Side-chain substitutions in a nanobody directed at a DUF1667 domain

The target was a DUF1667 domain-containing protein from Eubacteriales: MSKRIEKDLICIVCPNGCRLHGVLTEEGKLEVTGNRCIRGNAFAGTELTNPTRSITTTVKTVFEDFPFLPVRTNGEVPKYAVAAVLEELQRLVVTKRMVCGDVVLENAAETGVNIIATMTI

The starting binder was a nanobody (VHH): QVQLVESGGGLVQAGGSLRLSCAVSGRTSSTYDIGWFRQAPGKEREFVATILGSNGTALYADSVKGRFTISRDTAKNMVFLQMNSLKIEDTALYYCAVYFSRSGIIYLDAAYYDYWGQGTQVTVSS

Modelled complex:
């Protein structure tokens, strides 16, 4: 049987920052208050069960004219994997020129999510 | 299968120089990056220098920059590490390692390298 989960959250879907109260019952029913729209309800459901995040950061390159390349994930990773993804990105150096949208690293930290370049260098 | 053999280690006084060599044999048709790592007793293996197979660009750890020079003789399939102005803290077992490039990246962490030599000892005395 599932465990009851109850949390206070701040919705990050839009700038309103709605203060939410979410309950995931033992039967798996989601109960949310404080949301102003259906997207706040969906956010709370994800945060109670399997929170995910996207990542935007930079990685080092060998190029003197462009020492840091901006990158992002091409999807969302589980929140618990964010640190592992960032750690791998800190340990690599890009060695070839990139076009915006190129895959820099496949399957970052075993998440199934790729890292893509957001600038051409 | 790739094999790596280091040579050139030895005992040298502080301020002296040594030149390490790494002979690469076996499968060599692919472009590869080659690096030097070192391990002092009781410490983790640390990055020293790498030279990129694609364009010959060299990267150095801050602790050796300006004193060590990595170079490559592609015709002889060898990589060299010229170590000048040696210090006591440079005492370590020195390894060469190969990384077959993956999507235009390299890692400065030993955990990501595929093939390793057996190491050559460098001992710097006062």
């Amino acid at each position: 049987m599932s465990k009851r989960i109850e949390k206070d959250l701040i919705c990050i879907v839009c700038p309103n920052g709605c203060r939410l109260h979410g309950v995931l019952t033992e039967e798996g029913k989601l109960e949310v208050t404080g949301n102003r729209c259906i997207r706040g309800n969906a956010f709370a459901g994800t945060e109670l069960t399997n929170p995910t995040r996207s990542i935007t950061t930079t990685v080092k390159t060998v190029f003197e004219d462009f020492p840091f390349l901006p990158v992002r994930t091409n999807g969302e990773v589980p929140k618990y994997a964010v640190a592992a993804v960032l750690e791998e990105l800190q340990r690599l150096v890009v060695t070839k020129r990139m076009v915006c949208g190129d895959v820099v690293l496949e399957n970052a930290a075993e998440t199934g999510v790729n890292i893509i370049a957001t600038m051409t260098i | 299968q790739v094999q790596l053999v280091e040579s050139g280690g030895g005992l040298v006084q502080a301020g002296g120089s040594l030149r390490l060599s790494c002979a690469v044999s076996g499968r060599t048709s692919s472009t590869y990056d080659i690096g030097w790592f070192r391990q002092a007793p009781g410490k983790e293996r640390e990055f020293v220098a790498t030279i990129l197979g694609s364009n010959g660009t060299a990267l150095y750890a801050d602790s050796v920059k300006g004193r060590f020079t990595i170079s490559r003789d592609t015709a002889k399939n060898m990589v060299f590490l010229q170590m000048n102005s040696l210090k006591i803290e440079d005492t370590a077992l020195y390894y060469c390692a190969v990384y077959f490039s993956r999507s235009g990246i390299i890692y400065l962490d030993a955990a990501y390298y595929d093939y390793w030599g057996q190491g050559t000892q460098v001992t710097v005395s006062s």

The site comprised the target's helical Glu88 and Arg91, its strand from Leu92 to Val94, and nearby loop residues including Val62 and Thr95. The binder's CDR3 ran alongside this stretch, with Gly104, Ile106 and Leu108 making backbone hydrogen bonds to target Thr95, Val93 and Arg91, respectively. CDR2 added side-chain packing. Residues are numbered sequentially along each chain, without an antibody numbering scheme.

All structures and effects on binding were computed, and none was measured. Each variant was compared with the parent sequence, meaning the best design up to that point.

Variant 1. Y112R replaced a CDR3 tyrosine that only grazed target Glu88 and Arg91. Predicted affinity rose, and the substitution was kept. Arg112 formed a salt bridge with Glu88, so the gain probably came from exchanging a marginal contact for a pair of opposite charges.

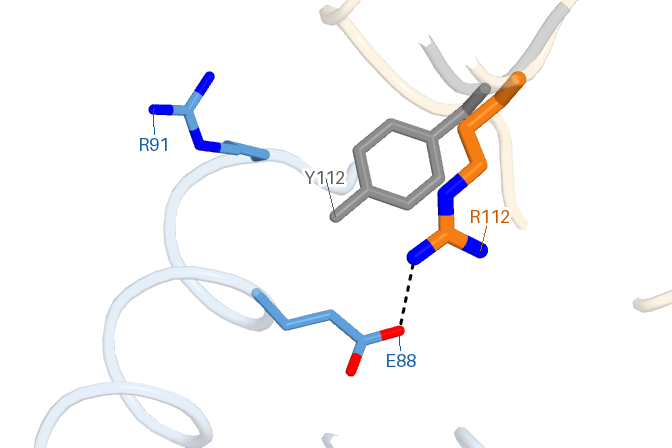
Y112R beside target Glu88 and Arg91, with the old side chain gray, the new one orange and target residues blue. Each close-up shows one of several predicted models, with close polar atoms joined by dashes; the text counts only contacts that most of the models share.

Variant 2. L52Y, G104Q, I106L and Y107I were made together. Binder Leu52 and Ile106 had packed against target Thr95, Gly104 and Ile106 had supplied backbone hydrogen bonds, and Tyr107 had touched target Leu92 and hydrogen-bonded to Glu88. The variant was a far poorer predicted binder and was discarded. No reliable pose emerged, and the loss could not be assigned to any one substitution.

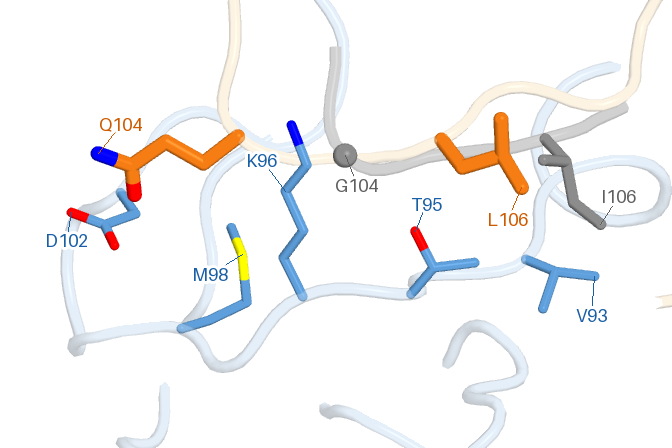
I106L and G104Q with target Val93, Thr95, Lys96, Met98 and Asp102.

Variant 3. A111R replaced a CDR3 alanine that had no persistent target contact. The modelled interaction got stronger, and this became the parent sequence. Binder Tyr107 and Arg112 now packed against target Leu105, although Tyr107 lost its hydrogen bond to Glu88 and Leu108 its packing on Val93. Like charges also drew close: Arg111 to target Arg91, and Asp109 to target Glu88. The new arginine's own contact did not explain the gain, which may have reflected resettling of the loop.

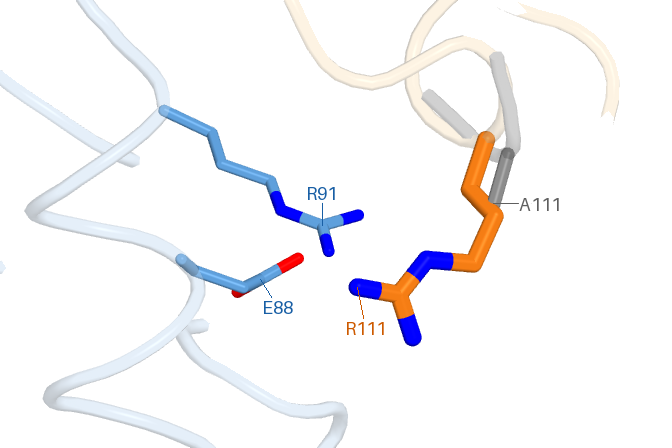
A111R with target Glu88 and Arg91, the old binder superimposed on the new pose.

Variant 4. T57I changed a CDR2 threonine that made no lasting contact with the target. Predicted affinity fell sharply, and the parent sequence was retained. Ile57 likewise found no partner. Binder Leu59 and Leu108 gained packing on target Val62 and Val93, while Arg112 lost its contacts with target Leu105 and the Glu106 backbone. These shifts did not clearly account for so large a loss.

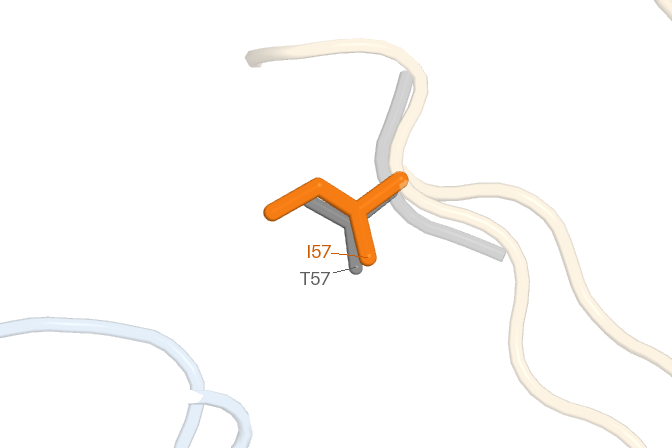
T57I, with the old binder superimposed on the new pose and no target residue near enough to draw.

Variant 5. I105V shortened a CDR3 side chain that lay against target Leu92 and Val94. Predicted affinity was essentially unchanged, and the variant was not adopted. Valine preserved both contacts and added target Val104, while binder Gly104 gained a backbone hydrogen bond to target Lys96. This hydrophobic patch apparently accommodated either β-branched residue.

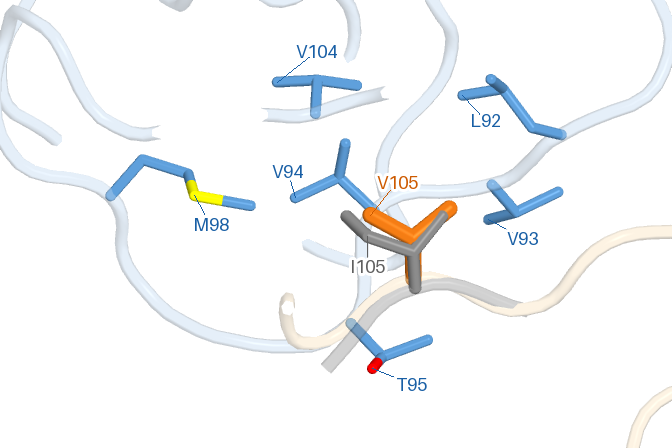
I105V among target Leu92, Val93, Val94, Thr95, Met98 and Val104.

Variant 6. G104V, I105P, L108Y and D109E were combined in CDR3. Gly104 had hydrogen-bonded to target Thr95, Ile105 had packed on Leu92 and Val94, and Leu108 and Asp109 had touched Arg91, the aspartate also lying near Glu88. The modelled interaction got much weaker, and the set was dropped. The complex had no dependable pose. Replacing a flexible glycine or introducing proline could have disturbed backbone pairing, but the individual effects were not separated.

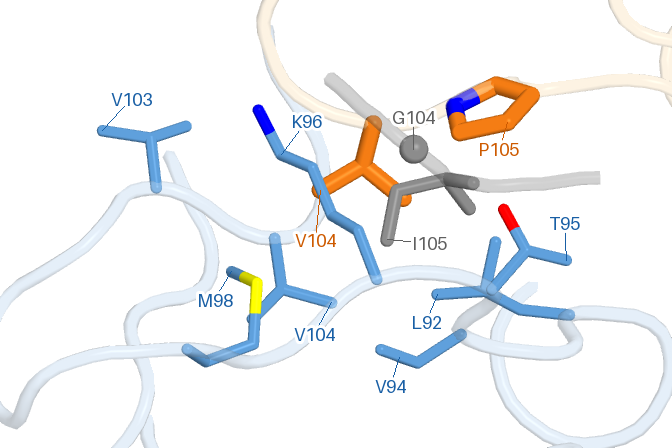
G104V and I105P with target Leu92, Val94, Thr95, Lys96, Met98, Val103 and Val104.

Variant 7. I105M placed methionine where the binder's isoleucine had contacted target Leu92 and Val94. Predicted affinity was far lower, so isoleucine stayed. No pose could be assigned with confidence. Since valine had been tolerated, the patch seemed to need a compact, branched side chain, with hydrophobicity alone being insufficient.

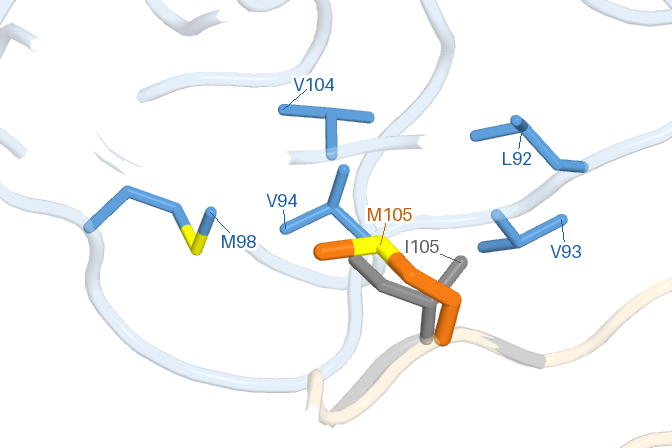
I105M with target Leu92, Val93, Val94, Met98 and Val104.

Variant 8. L108P replaced a binder leucine that both packed against target Arg91 and hydrogen-bonded to its backbone. The result was a much poorer predicted binder, which was set aside. Its placement on the target was uncertain. Proline lacks an amide hydrogen and restricts backbone geometry, either of which could have broken the pairing with Arg91.

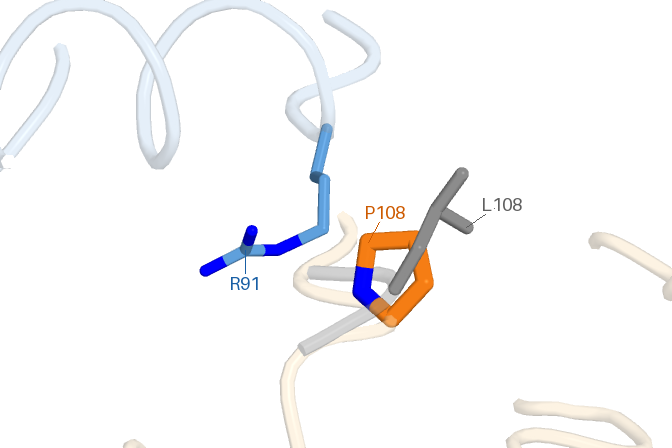
L108P beside target Arg91.

Variant 9. D109M removed a binder carboxylate that touched target Arg91 but also lay near the like-charged Glu88. The modelled interaction held steady, and the parent sequence stood. Met109 packed against both residues, and binder Arg111 exchanged its proximity to Arg91 for a salt bridge with Glu88. The charges looked better matched, but losing an acid beside Arg91 may have offset the benefit.

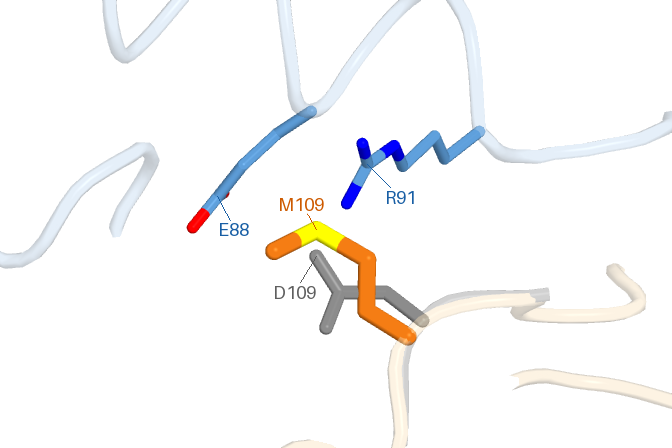
D109M with target Glu88 and Arg91.

Variant 10. Y107L replaced a binder tyrosine that packed on target Leu92 and Leu105 and hydrogen-bonded to the backbone of target Val104. Predicted affinity fell, and tyrosine was retained. Leu107 merely brushed Arg91 and Leu92. In this parent sequence, the smaller side chain apparently could not replace the ring's packing and polar contact.

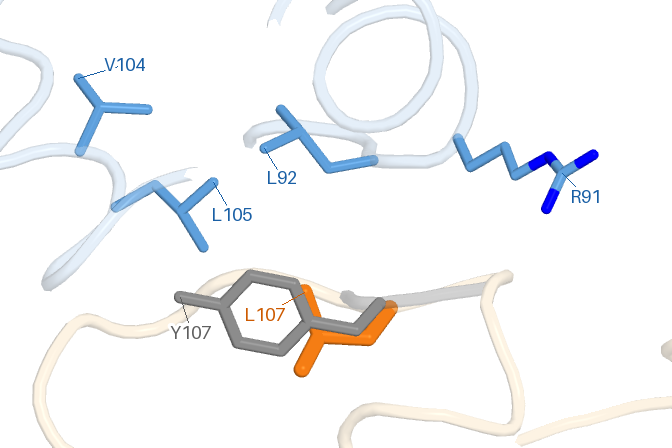
Y107L with target Arg91, Leu92, Val104 and Leu105.

Variant 11. T57I, I105V, D109M and Y113W were introduced together. Binder Thr57 and Tyr113 had lacked stable contacts, Ile105 had packed on target Leu92 and Val94, and Asp109 had touched Arg91 near Glu88. The combination was a better predicted binder, and all four substitutions were carried forward.

Ile57 now reached target Val62, Val105 added target Val104, and Met109 packed on Arg91, while Trp113 made no persistent contact. Binder Gly104 gained a backbone hydrogen bond to Lys96, Ile106 packed on Val93, and Arg111 formed a salt bridge with Glu88, although Arg112 lost its contacts with target Leu105 and Glu106. Three of these substitutions had been neutral or harmful alone, which suggested that their effects depended on one another. Y113W was never tested separately, so its share remained unknown.

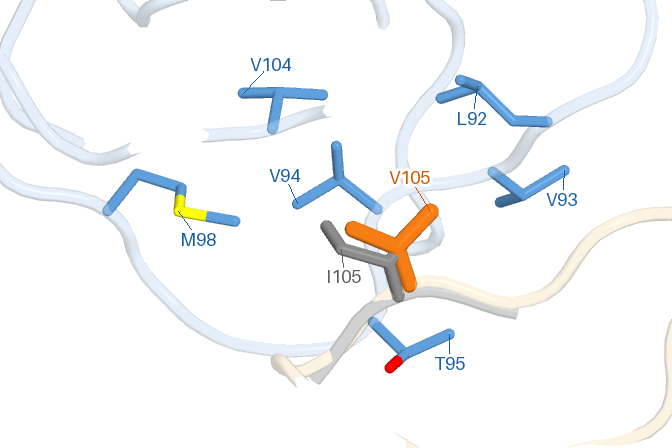
I105V with target Leu92, Val93, Val94, Thr95, Met98 and Val104.

Variant 12. V105M lengthened the binder side chain that rested on target Leu92, Val94 and Val104. Predicted affinity dropped steeply, and valine was kept. Methionine maintained all three contacts and even reached target Met98, so lost contacts were not the explanation. As in variant 7, a flexible, unbranched residue may have supported the extended backbone less well than a β-branched one.

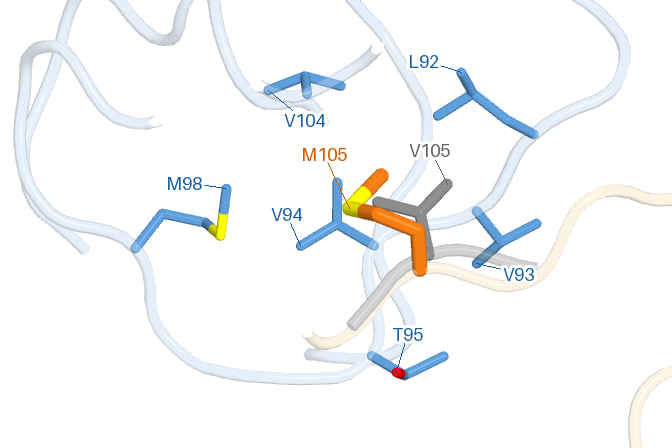
V105M among target Leu92, Val93, Val94, Thr95, Met98 and Val104.

Variant 13. R112K conserved the charge of the binder residue that formed a salt bridge with target Glu88. There was no appreciable change in predicted affinity, and arginine remained. Lys112 made no steady contact. The bridge thus seemed dispensable at this stage, perhaps because binder Arg111 had also come to pair with Glu88.

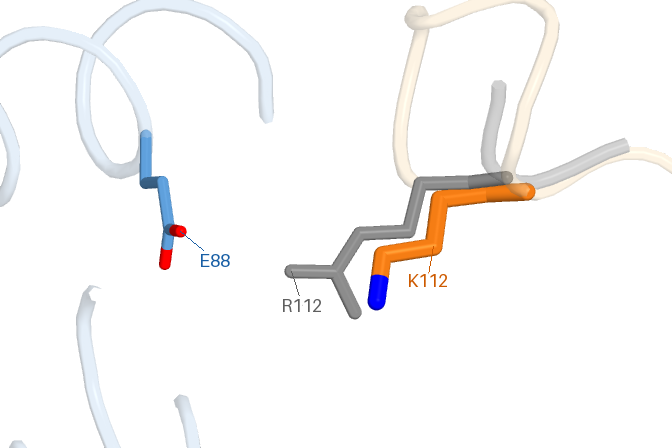
R112K beside target Glu88.

Variant 14. Y107L was made in the current parent sequence, where binder Tyr107 packed against target Leu92 and Leu105. The modelled interaction got stronger, and the substitution was adopted. In contrast to variant 10, leucine held both contacts. The substitutions from variant 11 had probably positioned the loop so that an aliphatic side chain could fit between these leucines, though the contacts alone did not show why it surpassed tyrosine.

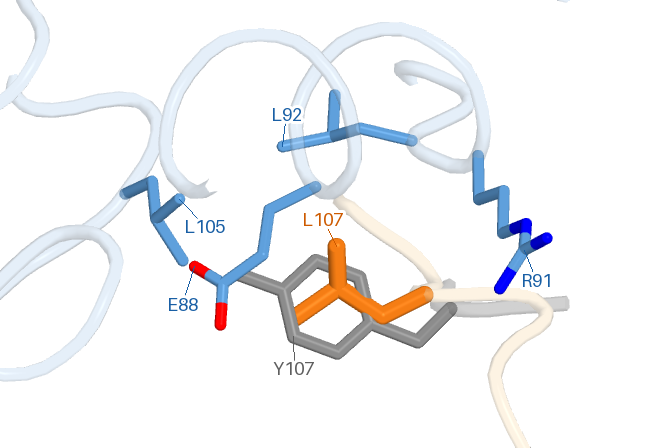
Y107L with target Glu88, Arg91, Leu92 and Leu105.

Variant 15. I106F enlarged a binder residue that packed on target Val93 and Thr95 and shared a backbone hydrogen bond with Val93. Predicted affinity was much lower, and the variant was rejected. Phe106 kept the hydrogen bond but lost both packing contacts. Binder Ile57 and Leu59 also lost their packing on target Val62 and Val93, although Arg112 regained target Leu105 and Glu106. The bulky ring probably pushed CDR2 away from the target.

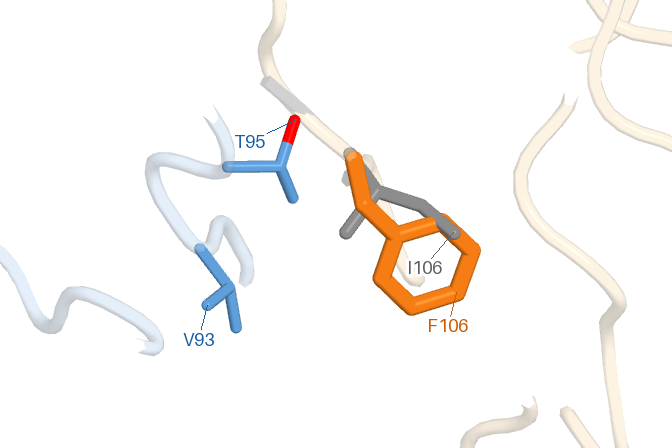
I106F with target Val93 and Thr95.

Variant 16. S101P replaced a CDR3 serine that had no stable target contact. The variant was a comparable predicted binder and was not taken forward. Pro101 also made no steady contact, and it was presumably tolerated because, unlike position 108, it lay outside the paired segment.

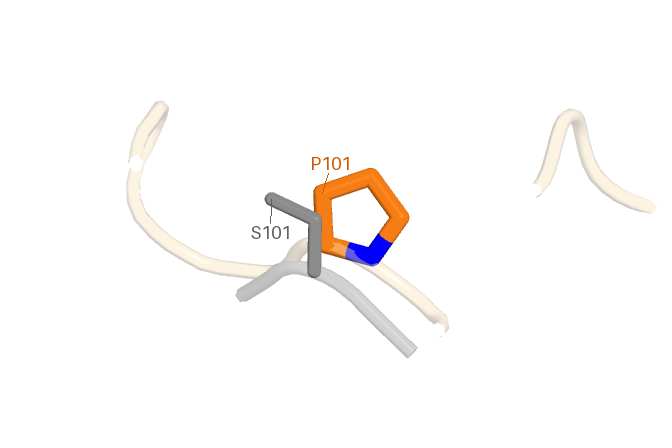
S101P, with no target residue close enough to be shown.

The best design was variant 14, which carried T57I, I105V, Y107L, D109M, A111R, Y112R and Y113W. It had a confidently modelled interface and far higher predicted affinity than the starting nanobody. Its sequence was: QVQLVESGGGLVQAGGSLRLSCAVSGRTSSTYDIGWFRQAPGKEREFVATILGSNGIALYADSVKGRFTISRDTAKNMVFLQMNSLKIEDTALYYCAVYFSRSGVILLMARRWDYWGQGTQVTVSS

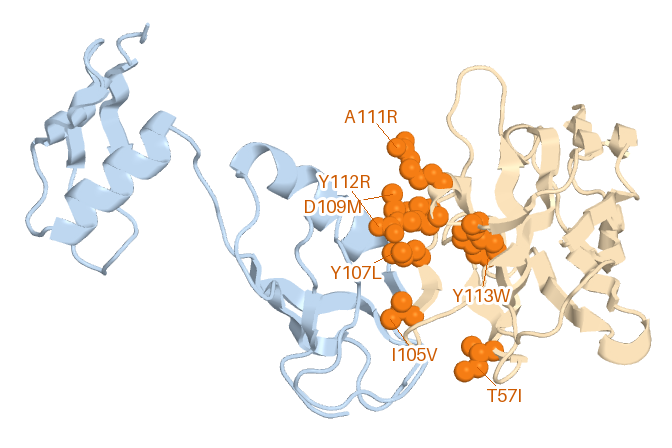
The final complex, with the target pale blue, the binder pale orange and side chains that differ from the start as orange spheres.

The predictions favored an extended CDR3 whose Gly104, Ile106 and Leu108 paired through their backbones with the target from Arg91 to Lys96. Binder position 105 needed a β-branched valine or isoleucine against target Leu92 and Val94. Isoleucine suited position 106, over target Val93 and Thr95, where CDR2 Leu52 and Leu59 also packed. Near target Glu88, a positive side chain at 112 was favored, and methionine at 109 was accommodated against Glu88 and Arg91. Isoleucine at 57 and leucine at 107 appeared in improved designs only when they reached their hydrophobic partners, target Val62 for the former and Leu92 and Leu105 for the latter. The substitutions to avoid, by these predictions, were methionine at 105, phenylalanine at 106 and proline at 108.